# Reading the interface between a minibinder and a Gemmata SMI1/KNR4 protein

The target is an SMI1/KNR4 family protein from Gemmata, and the sequence shown may be one domain of it. The binding site is mostly helical, with some loop residues, and mixes hydrophobic and charged side chains.

Target sequence: MTEAEWLMCEDPLLLLKAVDDGTDKRKLRLFALACCQRIQFLLSGEDTKGCRAALVAWENEVEGPDGESRFRAALGDVVSDAIGTGASIRNPGEAGLYALHYSAGAFETACRGQWANCADFACDAVAYDALWRSGNPGLERIAALWEPRGWPGDMNQRRDETAVRALPEFVSALRTEQTNQVSLIRDIFGNPFRPVIFSPSWRTSDAIALASQMYESRDFNAMPILADALQDAGCDNADILNHCRDTSLTHVRGCWVVDLVLDKT

The starting binder has 77 residues: MDPEEFMDEFEEEMKEDFDENPDITLEEFKEFLYEFREALTEAKESGKYTYSEDRDMQRRFYNALGGLYFAWKERNK

Structure prediction before any mutation:
Amino acid sequence: MTEAEWLMCEDPLLLLKAVDDGTDKRKLRLFALACCQRIQFLLSGEDTKGCRAALVAWENEVEGPDGESRFRAALGDVVSDAIGTGASIRNPGEAGLYALHYSAGAFETACRGQWANCADFACDAVAYDALWRSGNPGLERIAALWEPRGWPGDMNQRRDETAVRALPEFVSALRTEQTNQVSLIRDIFGNPFRPVIFSPSWRTSDAIALASQMYESRDFNAMPILADALQDAGCDNADILNHCRDTSLTHVRGCWVVDLVLDKT
Amino acid sequence: MDPEEFMDEFEEEMKEDFDENPDITLEEFKEFLYEFREALTEAKESGKYTYSEDRDMQRRFYNALGGLYFAWKERNK
């Protein structure tokens, strides 16, 4: 992938493939955590209690020396959610249950360090939920045509999911969540074709305090103020300052500028 | 083995196991599903499949999860 392709890419899986060279598991775990945080609104019920517990545990421990162990420790409870939600599905029209089932898939694949699958299942979860909430009558029509025959795990369910995935509310929500994931990848990994040398002289007490507060609170609204603090410290790197000042960007734990200020890897 | 053949054999094995065990408990059902999930992990880690092929295999497994439990419940009514 060239820099021009990187800058124009709208496919989170292609971007993720470009940054996953197997060396920085911390940023990949933070990406998976961010994907799972974006779907936490689905996790209010008993059917997803394992996923909910995993998310709480991961938010507290992703940075520690045991980050990988924390992700893997949730596996049993998350798989229990996947089995339970899957067992509740009776027909392809139950998009709300598919949203929960694919939520458990995102959490399970995150536990296993399968970052691309985590991103995919998180997108599927959001898209199925949006379709379910839309009330699209095509969903009821697909369900009405479905017949339980013989072994219900056969190829017919794959064909039915194809029809559901073609509905406009599914397509629109999928594309929107993919865009959100692209934004997460760009915030966490920056531009790998433009390495930045961060001067230790820019790590003033003011810059560190701002970055630390945003990191601990998970509230990054002060990013433009961090840009001012870095500029006052002598930072003239446009990539750093523009990233902090761009109000269209979402920032999360793992933000490449915040990580540089806090000297994280 | 191509990804369709792998998944077809996997699904057939699951189906045969459940057909032969009509008194399966919920915990035994979960244990069968753990074993099949590990086989998919090994296939992904083999590096033999593209992102697109692995994505389709994972979705087929998650669809089969729902189908298998539902079929088991219907047979044990």
């Amino acid at each position: 992938m060239t820099e021009a392709e990187w800058l124009m890419c709208e496919d989170p899986l292609l971007l993720l493939k470009a940054v996953d060279d197997g060396t920085d598991k911390r940023k990949l775990r933070l990406f998976a955590l961010a994907c799972c945080q974006r779907i936490q609104f689905l996790l209010s019920g008993e059917d997803t209690k394992g996923c909910r517990a995993a998310l709480v545990a991961w938010e507290n421990e992703v940075e520690g020396p045991d980050g990988e162990s924390r992700f893997r420790a949730a596996l049993g409870d998350v798989v229990s959610d996947a089995i339970g939600t899957g067992a509740s599905i009776r027909n392809p029209g139950e998009a709300g249950l598919y949203a929960l089932h694919y939520s458990a898939g995102a959490f399970e694949t995150a536990c296993r360090g399968q970052w691309a699958n985590c991103a995919d299942f998180a997108c599927d979860a959001v898209a199925y939920d949006a379709l379910w909430r839309s009330g699209n009558p095509g969903l009821e029509r697909i369900a009405a045509l479905w017949e339980p025959r013989g072994w219900p795990g056969d190829m017919n369910q794959r064909r039915d999911e194809t029809a559901v995935r073609a509905l406009p509310e599914f397509v629109s929500a999928l594309r929107t969540e993919q865009t959100n994931q692209v934004s997460l990848i760009r915030d966490i990994f920056g531009n790998p074709f433009r390495p930045v040398i961060f001067s230790p002289s820019w790590r003033t007490s003011d810059a560190i305090a701002l970055a630390s507060q945003m990191y601990e609170s998970r509230d990054f609204n002060a990013m433009p103020i961090l840009a001012d603090a870095l500029q006052d410290a002598g930072c003239d790197n446009a990539d750093i300052l523009n990233h902090c000042r761009d109000t269209s960007l979402t920032h999360v734990r793992g933000c490449w500028v915040v990580d540089l200020v806090l000297d994280k890897t | 083995m191509d990804p369709e053949e792998f998944m077809d054999e996997f699904e057939e094995e699951m189906k045969e196991d459940f057909d032969e065990n009509p008194d399966i408990t919920l915990e035994e059902f979960k244990e069968f599903l753990y074993e099949f999930r590990e086989a998919l992990t090994e296939a992904k880690e083999s590096g033999k499949y593209t992102y697109s092929e692995d994505r389709d295999m994972q979705r087929r497994f998650y669809n089969a999860l729902g189908g298998l439990y539902f079929a088991w419940k219907e047979r044990n009514k």

Every structure and outcome here comes from computer modelling, with nothing measured at the bench. Each candidate is made from the best design so far, the incumbent, and compared with it. Mutations are always in the binder.

## Tyr62Leu

What happens when leucine replaces this helix 3 tyrosine?

Prediction: The candidate is more likely to bind and becomes the incumbent. Leucine keeps the tyrosine's packing against target His101, Tyr102, Gly105 and Phe121 and its backbone hydrogen bond to His101, but loses the hydrogen bond to target Glu108. The binder shifts, losing salt bridges to target Arg112 and Asp124 while gaining packing on Tyr102, Ile83 and Ala87. A smaller hydrophobic side chain may let the helix settle better.

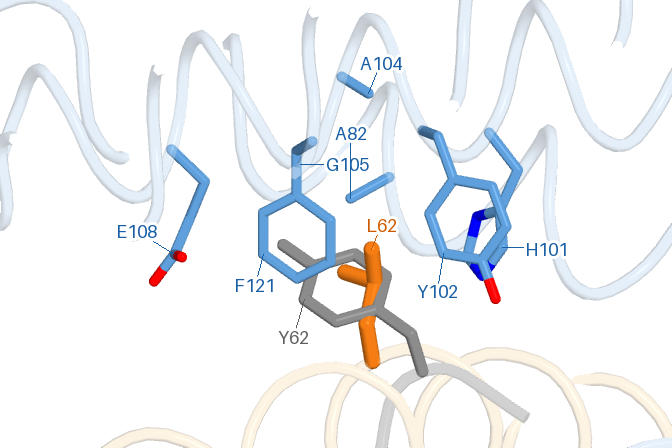
Tyr62Leu, with the old side chain gray, the new one orange and target residues, including His101, Tyr102 and Phe121, blue. Throughout, dashed lines are the polar contacts of just the one model drawn; a bond that most other predictions lack is treated as absent in the text.

## Gly67Asp

How does an acid fare in place of a helix 3 glycine?

Prediction: Binding becomes more likely, and Asp67 is carried forward. Glycine only grazes target Trp151 and Gly153, and aspartate only grazes Trp151 and Gln157, so these contacts do not explain the gain.

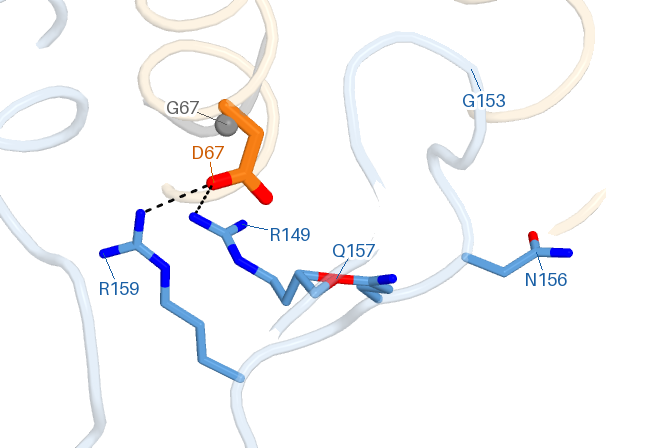
Gly67Asp near target Gly153, Gln157 and Arg159.

## Arg37Asn

What if this helix 2 arginine becomes short and neutral?

Prediction: The model finds binding much less likely. Arginine forms a salt bridge with target Glu108 and packs against target Arg112 despite their like charges. Asparagine offers just a hydrogen bond to Glu108, and the binder's hydrogen bonds to target Asn117 and His101 disappear. Both reach and charge probably matter.

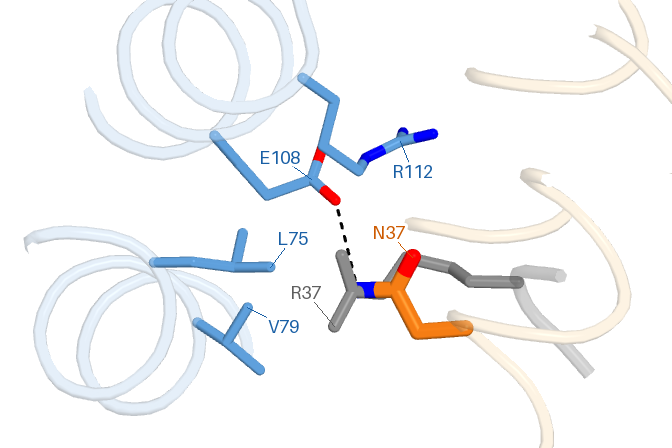
Arg37Asn with target Glu108 and Arg112.

## Lys30Leu

Does leucine suit this helix 2 position?

Prediction: This candidate is less likely to bind. Lysine's hydrogen bond to target Ser80 gives way to leucine packing on target Ile83, and binder Asn63 gains contact with target Arg159. The polar link appears to be worth more than the added packing.

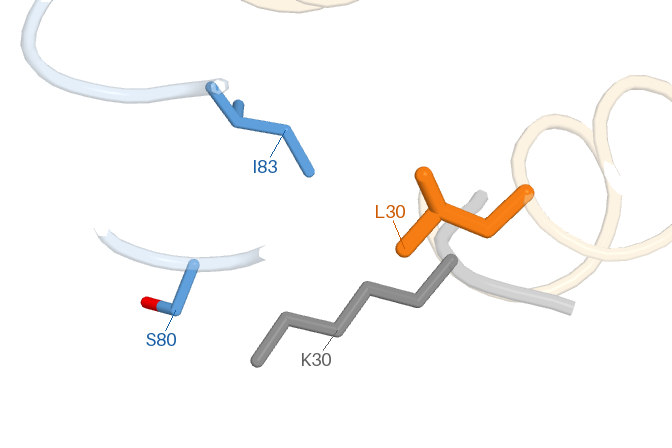
Lys30Leu beside target Ser80 and Ile83.

## Tyr34Arg

Can arginine stand in for tyrosine on helix 2?

Prediction: The modelled chance of binding falls sharply. Tyrosine rests on target Val79, whereas arginine finds no lasting partner. A flexible, charged side chain is presumably a poor cover for this hydrophobic spot.

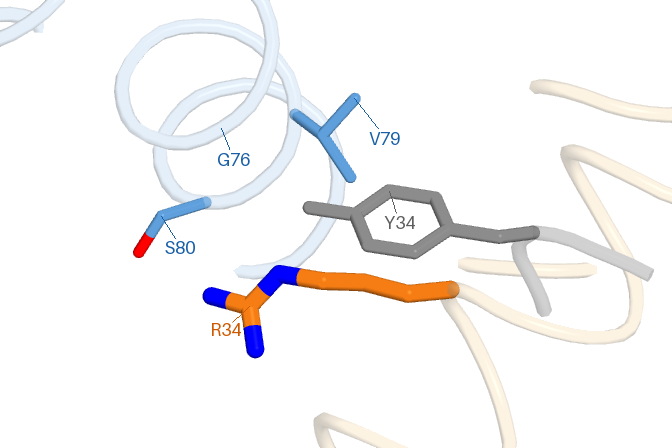
Tyr34Arg near target Gly76, Val79 and Ser80.

## Arg55Lys

Are the two positive residues interchangeable here on helix 3?

Prediction: With lysine, binding is far less likely. Arginine lies against target Asp120, but with lysine the model cannot place the binder reliably, leaving no contacts to compare. Charge alone seems insufficient, and arginine's broad, flat tip may matter.

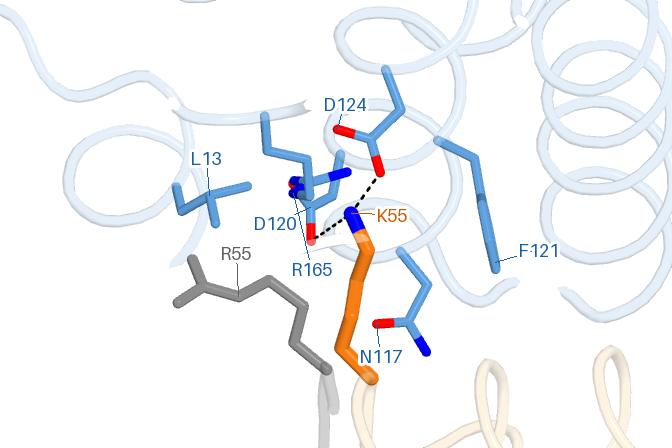
Arg55Lys with target Leu13, Asp120 and Asp124.

## Arg55Leu and Ala71Leu

What do two leucines on helix 3 bring?

Prediction: Together they make binding much less likely. Position 55 moves its packing from target Asp120 to Ala116 and Asn117, while Leu71 touches target Trp151 and Pro152, as alanine does. Binder Asp54 loses its hydrogen bond to Asn117, and binder Leu68 leaves Trp151. The lysine result casts suspicion on removing Arg55, but this pair cannot separate the effects.

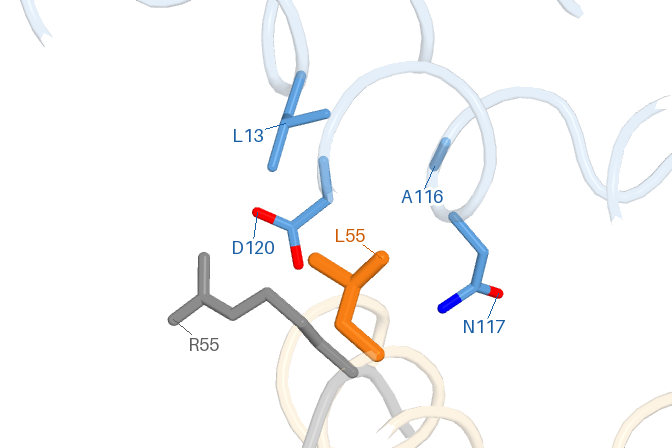
Arg55Leu with target Ala116, Asn117 and Asp120.

## Arg59Phe

How does an aromatic ring do one helical turn beyond Arg55?

Prediction: The likelihood of binding drops steeply. Arg59 forms salt bridges with target Asp120 and Asp124 and packs against Tyr102 and the like-charged Arg165. Phenylalanine yields no trustworthy arrangement of the complex, plausibly because a neutral ring cannot pair with those acids.

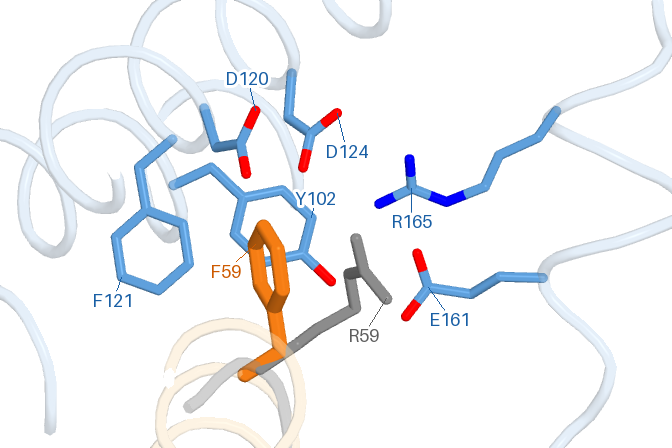
Arg59Phe among target Tyr102, Asp120, Asp124 and Arg165.

## Glu11Asp and Thr41Arg

What follows from a shorter acid on helix 1 and an arginine on helix 2?

Prediction: This pair is much less likely to bind. Either acid at position 11 only brushes the region around target Met155. Thr41 hydrogen-bonds to target Arg112, whereas Arg41 holds no stable contact, and the binder's hydrogen bonds to target Asn117 and His101 go too. Repulsion from Arg112 is a reasonable suspect, though neither mutation is tested alone.

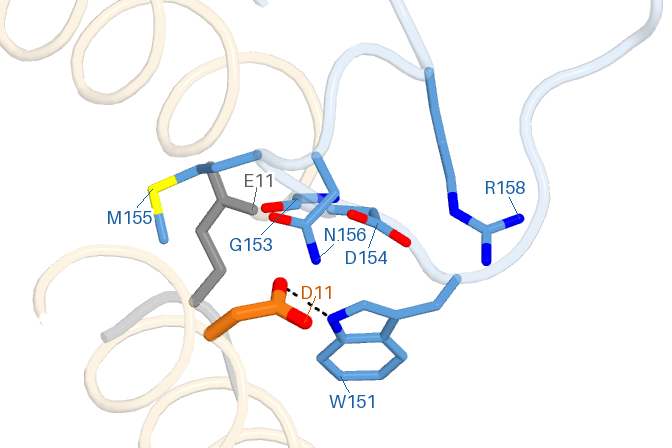
Glu11Asp near target Met155, Asn156 and Arg158.

## Leu65Phe

What does a larger hydrophobic residue do at this helix 3 position?

Prediction: Binding is far less likely, by the model. Both side chains pack against target Ile83, so the contacts leave the drop unexplained. The ring may simply fit less well than leucine.

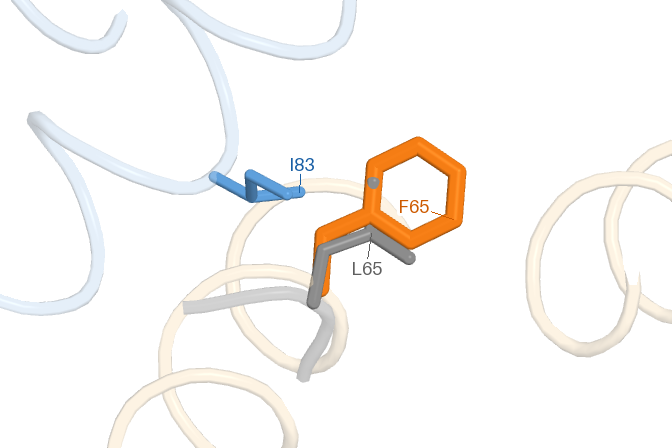
Leu65Phe beside target Ile83.

## Thr41Asp and Ala71Leu

How does an acid on helix 2 combine with a leucine on helix 3?

Prediction: The combination is more likely to bind and takes over as incumbent. Asp41 replaces threonine's hydrogen bond to target Arg112 with a salt bridge and adds a hydrogen bond to target Gln114. Leu71 keeps alanine's partners, target Trp151 and Pro152. Elsewhere, some packing on target Ile83 and a hydrogen bond to Asn117 are lost. Charge pairing at position 41 would fit both this result and the Arg41 candidate, but neither mutation can claim the gain alone.

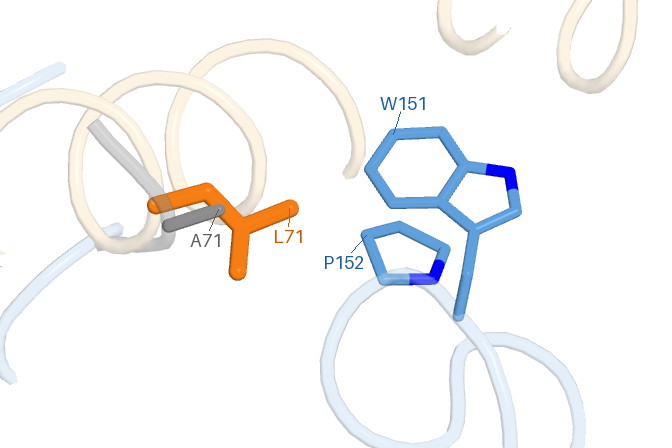
Ala71Leu with target Trp151 and Pro152.

## Gly66Ala

What difference does a methyl group make here on helix 3?

Prediction: It makes binding much less likely. Glycine lightly touches target Ile83, Gly86 and Ala87, while alanine presses on Gly86. Binder Asp41 and Gln58 lose their hydrogen bonds to target Gln114, and binder Leu62 loses its bond to His101. The methyl may wedge apart closely spaced helices.

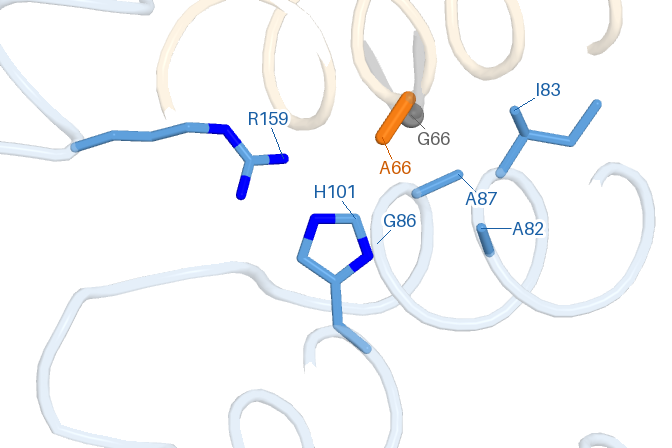
Gly66Ala facing target Ile83, Gly86 and Ala87.

## Arg55Leu and Phe70Tyr

What happens when Leu55 comes with a tyrosine further along helix 3?

Prediction: The candidate is less likely to bind than the incumbent. Here Arg55 packs on target Leu13 and forms a salt bridge with Asp120. Leucine touches target Ala116, Asn117 and Asp120 but cannot make that bridge, and hydrogen bonds to Asn117 and His101 vanish elsewhere. Tyr70 keeps phenylalanine's contacts with target Ala87 and Arg90. Losing Arg55 is the likelier cause, although the pair does not isolate it.

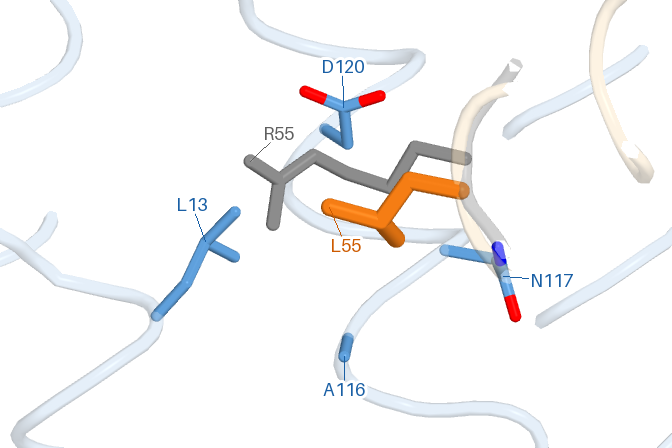
Arg55Leu with target Leu13, Asn117 and Asp120.

## Gln58Ser

How does a shorter polar residue fare on helix 3?

Prediction: Binding is about as likely as before, and the incumbent keeps Gln58. Glutamine hydrogen-bonds to target Gln114 and packs on Asn117 and Phe121. Serine bonds to Asn117 instead and still touches Phe121, while binder Arg37 picks up Gln114. These exchanges seem to offset the losses, which include some packing by binder Arg55 and Arg59.

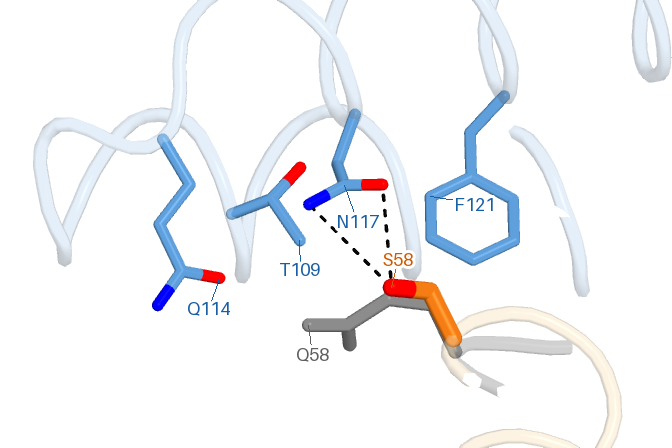
Gln58Ser with target Gln114, Asn117 and Phe121.

## Leu65Ala

What if position 65 shrinks?

Prediction: The model rates binding less likely. In this incumbent leucine makes only glancing contact with target Ile83, as does alanine. Yet binder Gln58 and Leu62 lose their hydrogen bonds to target Gln114 and His101. With phenylalanine also faring poorly, leucine's size may help position the helix.

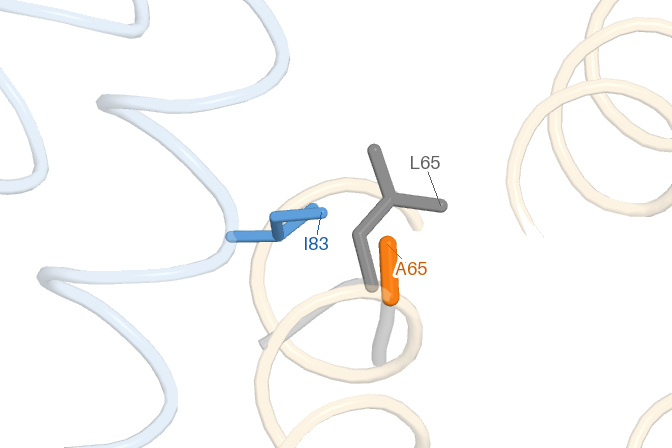
Leu65Ala beside target Ile83.

## What this target wants from a binder

The best design carries Thr41Asp, Tyr62Leu, Gly67Asp and Ala71Leu. By the model, it is far more likely to bind than the start, and its interface is predicted with confidence.

Final sequence: MDPEEFMDEFEEEMKEDFDENPDITLEEFKEFLYEFREALDEAKESGKYTYSEDRDMQRRFLNALGDLYFLWKERNK

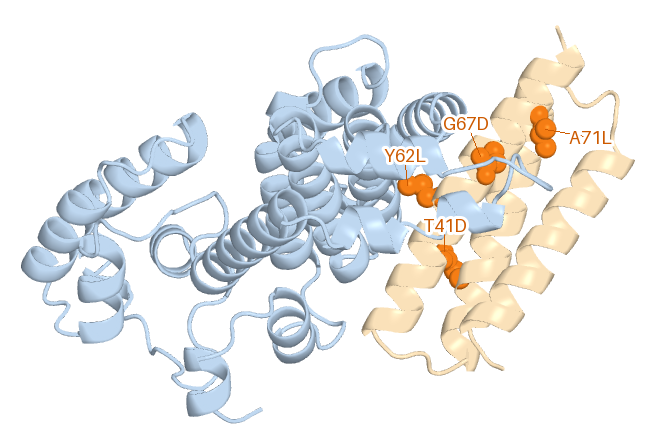
The final complex, with the target pale blue, the binder pale orange and side chains that differ from the start as orange spheres.

On binder helix 3, the predictions favor arginines at 55 and 59 facing the acidic patch of target Asp120 and Asp124. They prefer leucine to tyrosine at 62, against target His101, Tyr102 and Phe121, along with glycine at 66 and leucine at 65. Position 58 accepts either glutamine or serine. Aspartate is favored at 67, and in the final model it forms a salt bridge with target Arg158, a possible reason for its benefit. Binder Leu68 and Leu71 cover target Trp151, though Leu71's own contribution is unresolved.

On binder helix 2, the predictions favor Lys30 reaching target Ser80, Tyr34 covering Leu75 and Val79, and Arg37 pairing with Glu108. Asp41 complements target Arg112, with the caveat that it is only tested alongside Leu71.

The models argue against replacing the binder arginines at 37, 55 and 59, even with lysine at 55. They also disfavor leucine at 30, arginine at 34, resizing Leu65, adding bulk at 66 and, more tentatively, a positive charge at 41.